Engineer: The target is a DUF6883 domain-containing protein from an unclassified Okeania, possibly just one domain of it, and the binder is a nanobody.

Target: MWEQLEKDLREQILTLEAQPTLKTKYGQKYQIIGSLNCPNGFILNIKTIWIVTEKITKFVTLFPAQER

Starting nanobody: QVQLVESGGGLVQPGGSLRLSCAASGFTSNILAMAWFRQAPGKEREGVSWLLSITGSTTYVDSVKDRFTISRHNANNTVYLQMNMLKPEDTAIYYCAAAMAIGPEPDEEYFAYWGQGTQVTVSS

In silico complex, binder last:
């Protein structure tokens, strides 16, 4: 069930600095690059994509990232 | 090159057990999710079990819940499907799949890498 993943992203990633990327007809896209604390103590660097509308912030996609 | 290789399939009597393995190699980035799918004769392929590498979360289709267990061993980059209490309805080709991106739902479209499949036959 992916609900725990989204909870962890909102707690650990949404607190980080977001970069606006693309404005769409569905809202403003942002990317956030950050580290996620995983089970077993592993830390994973990820890039997350979000869409922000007038009412909500929606999680779209995540994938692995390299630190810049 | 990226490769997923399944093993462990075979013929087993109803009530029996099998353990499937999926060895992943050639990946240059972290695999974010691993899954097992199956396709029975004359049916569409269906998801069986999913493992999110990020959270360790596991999910199962209702028909295999409490009978199948997906797991991963970090040392050899291998994912397993332990299948207990097997039924004739579990007869299918089982496929391992890997995702390098994930979204809020466990959609098949995120799984870009697939193995060749391993046959599981449950028959008396």
């Amino acid at each position: 069930m992916w609900e725990q993943l989204e909870k962890d992203l909102r707690e650990q990633i949404l607190t980080l600095e977001a970069q606006p990327t693309l404005k769409t007809k569905y809202g403003q896209k942002y990317q956030i690059i950050g580290s996620l604390n995983c089970p077993n103590g592993f830390i994973l660097n990820i890039k997350t994509i979000w869409i922000v509308t007038e009412k909500i912030t929606k999680f779209v996609t995540l994938f692995p990232a390299q630190e810049r | 090159q990226v490769q997923l290789v399944e093993s462990g399939g075979g013929l087993v009597q109803p009530g029996g057990s099998l353990r499937l393995s999926c060895a992943a190699s050639g990946f240059t980035s972290n695999i974010l999710a691993m899954a097992w799918f199956r396709q029975a004769p004359g049916k569409e392929r269906e998801g069986v079990s999913w493992l999110l590498s990020i959270t360790g979360s596991t999910t199962y289709v209702d028909s295999v819940k409490d009978r199948f267990t997906i797991s991963r061993h970090n040392a050899n980059n291998t994912v397993y499907l332990q299948m207990n209490m097997l039924k004739p309805e579990d007869t299918a080709i089982y496929y391992c799949a890997a995702a390098m991106a994930i979204g809020p739902e466990p959609d098949e479209e995120y799984f870009a890498y697939w193995g060749q499949g391993t046959q599981v036959t449950v028959s008396s």

How does the starting design sit?

Analyst: All the structures and binding effects here are computed, not measured. Numbering runs sequentially along each chain. In the binder's CDR1, S29, N30 and L32 lie against target strand residues L44 and L62 to P64. In CDR2, W50, L52, I54 and T55 together cover target W2, L5, L44 and L62. CDR3 pairs the backbone of I102 with that of target L62 and also reaches target F63, F59 and W2.

Engineer: Binder A101 rests on target F63. What does A101→L do?

Analyst: The design ranks lower, so the start remains the working design. No reliable pose emerges, but leucine may be too bulky this close to the target strand.

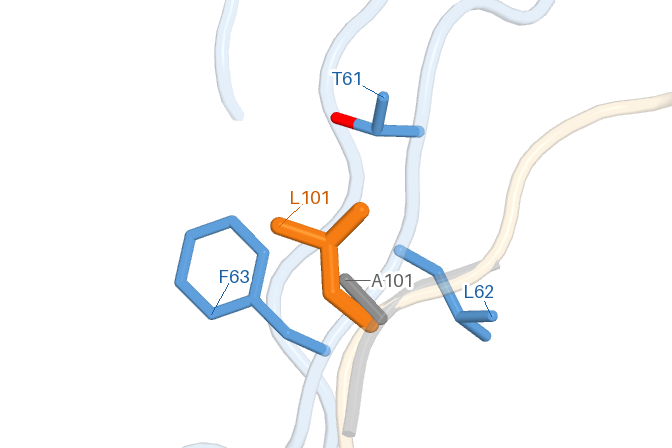
A101→L beside target T61, L62 and F63, with the old side chain gray, the new one orange and target residues blue. Each close-up shows one of several predicted models, with close polar atoms joined by dashes; the discussion ignores those that don't recur across predictions.

Engineer: What about L52→Y with G103→S? L52 sits against target W2 and L5, while G103 grazes target W2 and F59 to T61.

Analyst: The pair is predicted to bind far worse and is dropped. The binder's placement becomes uncertain. Either larger side chain could crowd the interface, and this design cannot separate them.

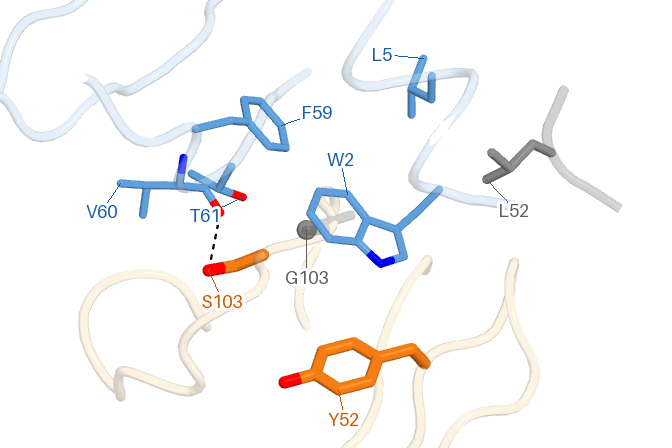
L52→Y and G103→S with target W2, L5, F59, V60 and T61.

Engineer: S57 in CDR2 only brushes target M1. How does S57→E fare?

Analyst: The modelled interface improves greatly, and this becomes the working design. E57 lies against target W2 and Q4 and hydrogen-bonds to the backbone of target E3, Q4 and L5. These residues begin a helix, where backbone NH groups lack partners within the helix. A negatively charged carboxylate probably caps that end.

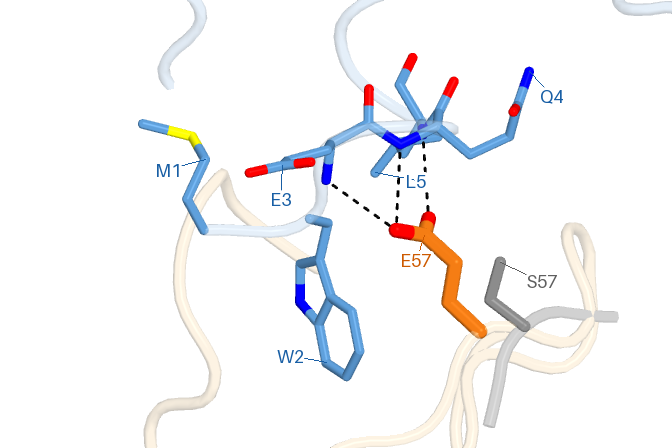
S57→E with target M1 through L5.

Engineer: And E57→N, replacing the glutamate that bonds to that helix?

Analyst: That is predicted to diminish binding sharply, so E57 stays. There is no dependable pose. Asparagine is shorter and neutral, so it probably cannot supply the same cap.

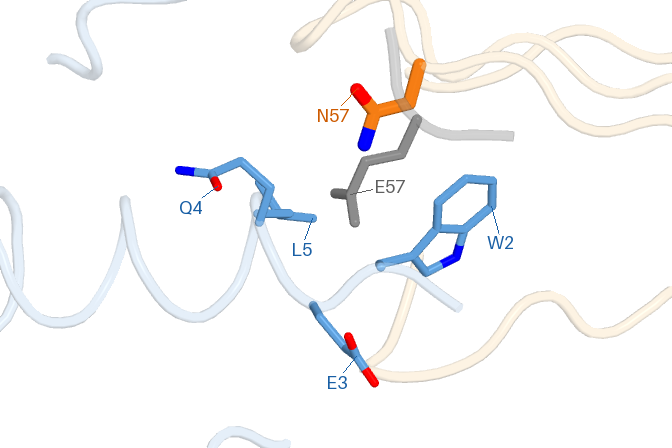
E57→N with target W2 through L5.

Engineer: In the working design, S29 in CDR1 just skims target P64. What happens with S29→I?

Analyst: It ranks far lower, and serine is kept. Isoleucine gets no better hold on P64, while binder I54 loses contact with target L62. The added bulk may shift how the loops sit.

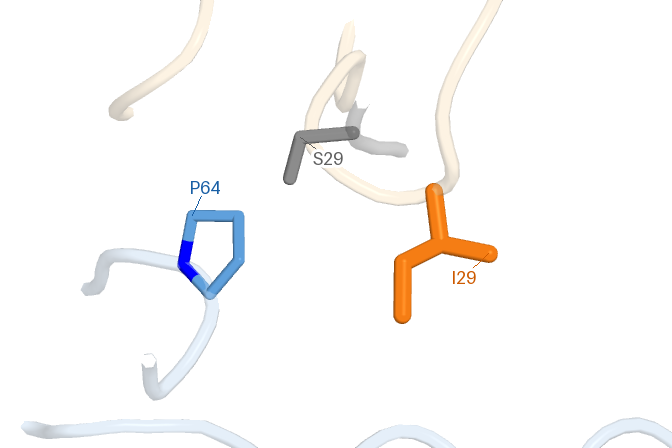
S29→I beside target P64.

Engineer: How about W50→Y with M100→T? W50 in CDR2 leans on target W2, and M100 in CDR3 lightly touches target F63 and P64.

Analyst: Together they are predicted to boost binding, and both join the working design. Y50 still meets W2, and T100 remains peripheral. Binder I102 gains a backbone hydrogen bond to target T61 and gives up contact with target L5. CDR3 may settle better along the strand, though neither mutation can take the credit alone.

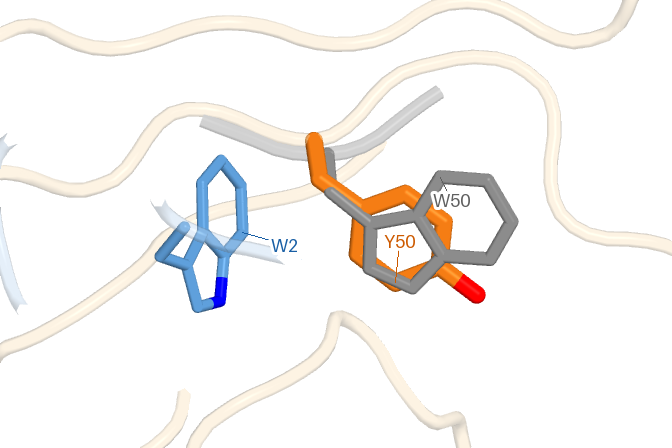
W50→Y beside target W2.

Engineer: P104 in CDR3 contacts target F59 and shares a backbone hydrogen bond with target W2. What does P104→A give?

Analyst: The design is predicted to bind worse, so proline stays. Alanine keeps both interactions, so the contacts don't explain it. Proline's rigidity may help hold the loop in shape.

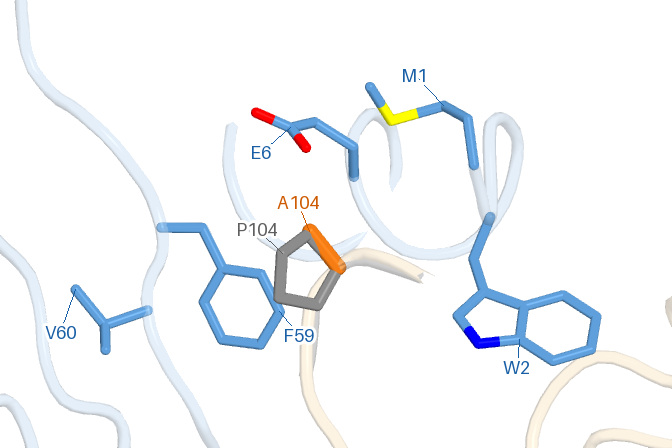
P104→A with target M1, W2, E6, F59 and V60.

Engineer: Binder I102 lies on target L62, and its backbone bonds to target T61 and L62. What about I102→V?

Analyst: The modelled interface improves, and V102 is carried forward. The same contacts persist, leaving the reason unclear. Valine keeps the β-branching that suits an extended backbone, and may fit more easily with one carbon fewer.

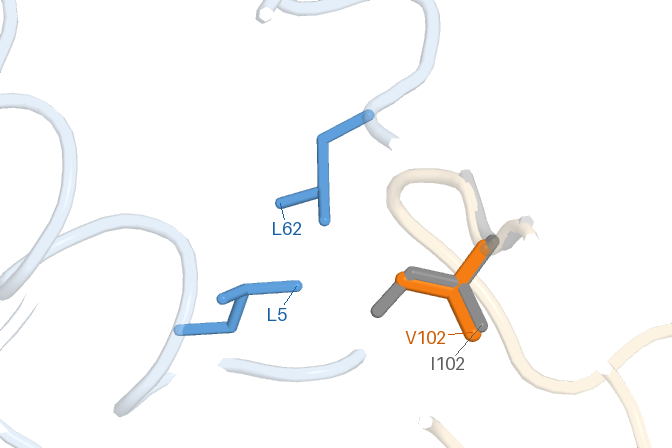
I102→V with target L5 and L62.

Engineer: What of N30→S with T58→L? N30 in CDR1 rests against target L44, and T58 in CDR2 hardly reaches target W2.

Analyst: The ranking is essentially unchanged, and the working design stays as it is. S30 only grazes target L44 and P64, and L58 remains marginal to W2. Neither position seems decisive, unless their effects cancel.

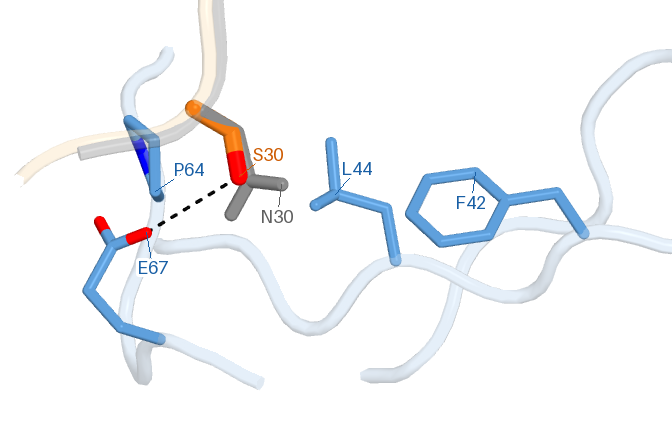
N30→S with target F42, L44, P64 and E67.

Engineer: Suppose E57→S comes with T100→S. E57 bonds to the start of the target helix, and T100 brushes target F63 and P64.

Analyst: The modelled interface deteriorates badly, and neither is kept. S57 touches target W2 but makes none of the helix hydrogen bonds, while S100 stays peripheral. Binder I54 also trades target C38 for L44. The missing cap is a likely contributor.

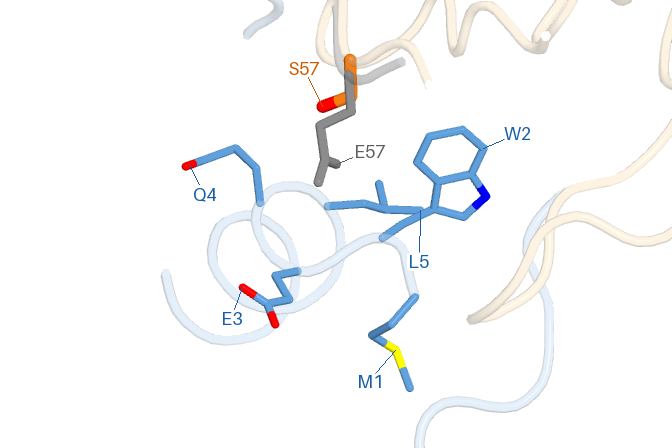
E57→S with target M1 through L5.

Engineer: Back at binder S29, with its light touch on target P64, what does S29→L do?

Analyst: It ranks lower and is set aside. Leucine finds no lasting contact, binder N30 loses target L44, and binder I54 loses target L5. As with isoleucine, a larger hydrophobic residue here seems to disturb packing elsewhere.

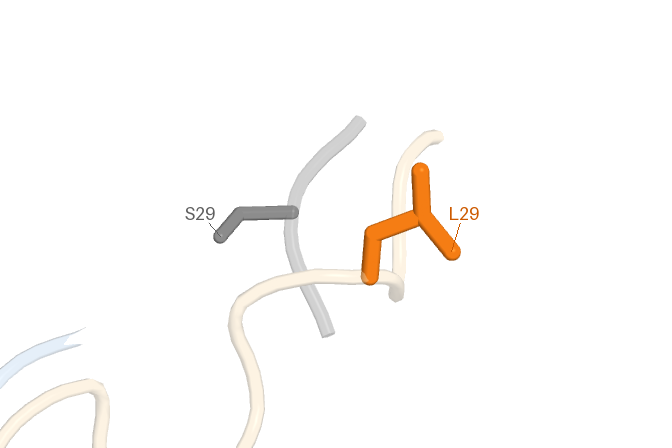
S29→L, with the old binder laid onto the new pose and no target residue near enough to draw.

Engineer: And G56→A with P106→T? G56 in CDR2 skims target P39, and P106 in CDR3 presses on target W2.

Analyst: This design is predicted to bind far worse, so both originals stay. It has no trustworthy pose. Glycine may permit a tight turn and proline may brace its loop against W2, but either loss could be responsible.

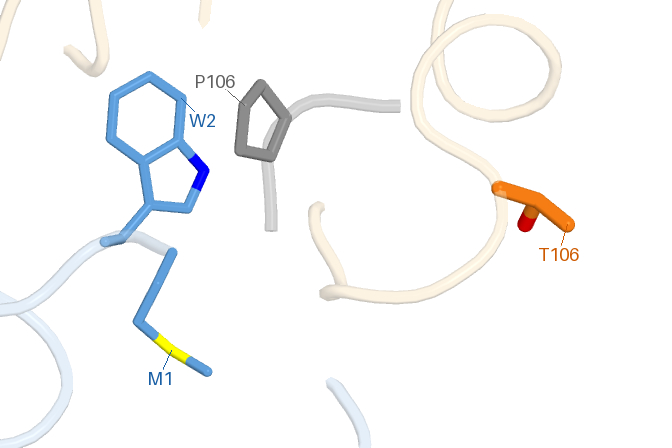
P106→T near target M1 and W2, with the variant laid onto the earlier design's pose.

Engineer: Binder V102 covers target L62 and makes backbone bonds to that strand. How does V102→A compare?

Analyst: It ranks far lower, and valine is retained. The binder can no longer be placed reliably. Since isoleucine and valine both support the pairing, alanine probably offers too little hydrophobic surface and too little preference for a strand shape.

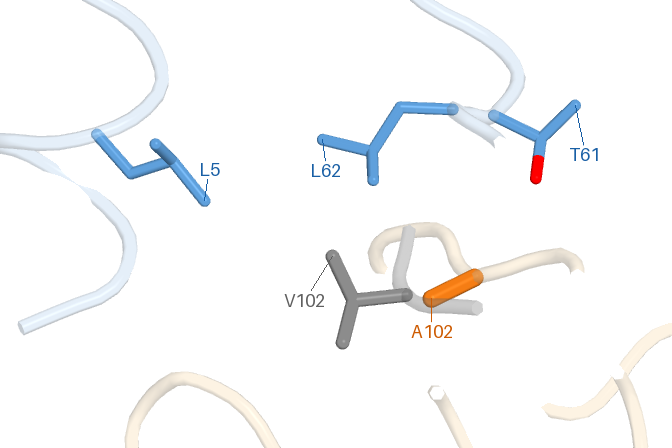
V102→A with target L5, T61 and L62.

Engineer: What about E57→S alone, at the residue that touches target W2 and Q4 and bonds to the helix backbone?

Analyst: It is predicted to diminish binding, so glutamate remains. Serine keeps contact with W2 but loses the hydrogen bonds, and binder E105 loses target M1. This supports the capping explanation. The drop is smaller than with T100→S included, suggesting that mutation adds a cost in the pair.

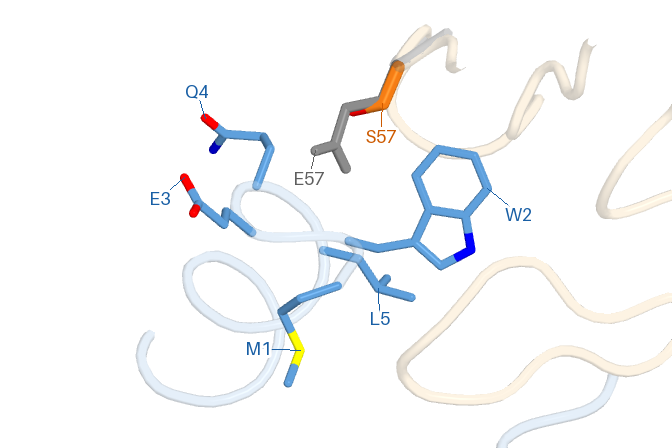
E57→S alone, with target M1 through L5.

Engineer: Binder Y50 lies against target W2. What follows from Y50→S?

Analyst: The modelled interface deteriorates greatly, and tyrosine stays. Serine scarcely reaches W2. Tryptophan and tyrosine both make that contact, so a large aromatic side chain seems to be what matters.

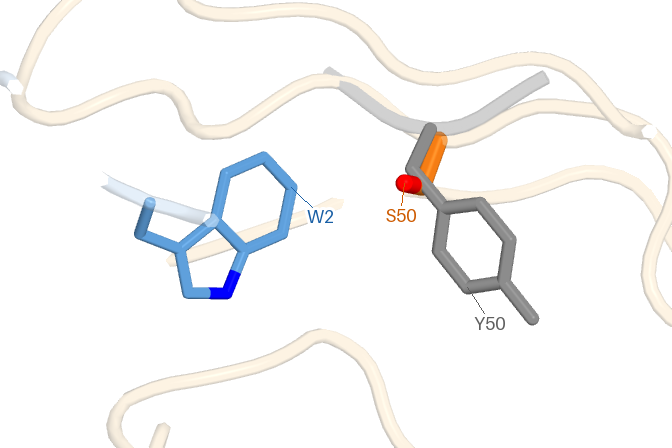
Y50→S beside target W2.

Engineer: How about L32→Y with L52→I? L32 in CDR1 contacts target P64, and L52 contacts target W2 and L5.

Analyst: The pair ranks far lower and is discarded. No clear pose is available. Tyrosine's bulk or isoleucine's different branching could spoil the fit, but their effects are not separated.

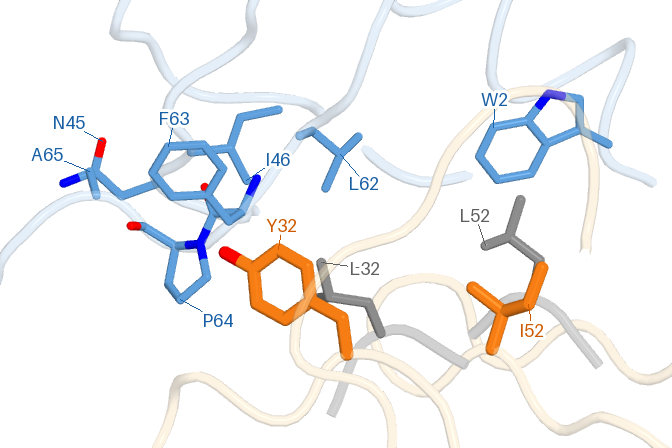
L32→Y and L52→I with target W2, N45, I46 and L62 through A65.

Engineer: And L52→Y by itself, replacing the leucine on target W2 and L5?

Analyst: It is predicted to bind far worse, so leucine stays. Again the pose is uncertain, and the space beside W2 and L5 is probably too tight for a ring. This mutation could account for the earlier result with G103→S, whose own effect remains unknown.

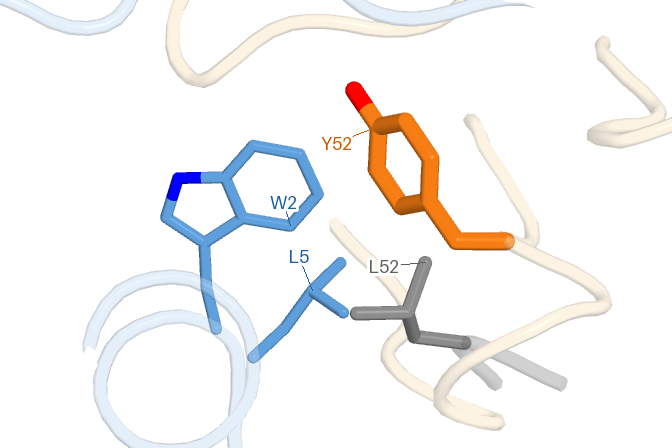
L52→Y with target W2 and L5.

Engineer: Which design comes out best overall?

Analyst: The one carrying W50→Y, S57→E, M100→T and I102→V. It ranks far higher than the start, and its interface is predicted with confidence.

Final nanobody: QVQLVESGGGLVQPGGSLRLSCAASGFTSNILAMAWFRQAPGKEREGVSYLLSITGETTYVDSVKDRFTISRHNANNTVYLQMNMLKPEDTAIYYCAAATAVGPEPDEEYFAYWGQGTQVTVSS

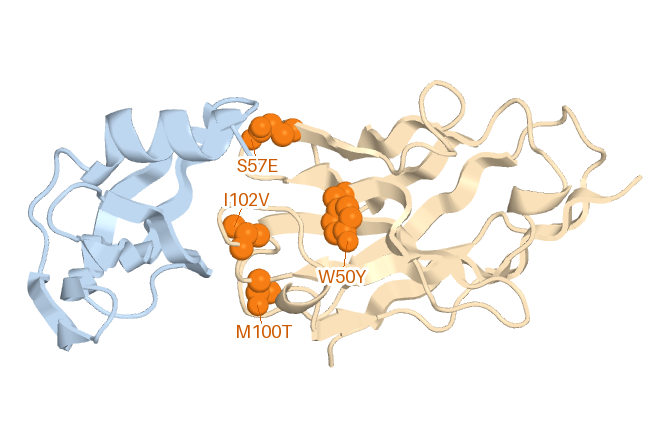
The whole final complex, with the target pale blue, the binder pale orange and side chains that differ from the start as orange spheres.

Engineer: So what does this target want from a binder?

Analyst: The predictions favor a binder that grips both the target's N-terminal segment and its F59 to P64 strand. Glutamate at binder position 57 caps the target helix, where serine and asparagine rank lower. Target W2 is surrounded by binder residues that include an aromatic at 50, leucine at 52 and proline at 106, although that proline is only changed as part of a pair.

Along the strand, they favor a compact β-branched hydrophobic residue at binder position 102, with valine ahead of isoleucine, and proline at 104 against target F59. Binder I54 covers a hydrophobic patch of target L5, L36, C38 and L62, while binder L32 meets target P64.

They disfavor large hydrophobic residues at binder position 29, leucine at 101, tyrosine at 52, and shrinking 50 to serine or 102 to alanine. Binder positions 30 and 58 appear more tolerant, at least when changed together.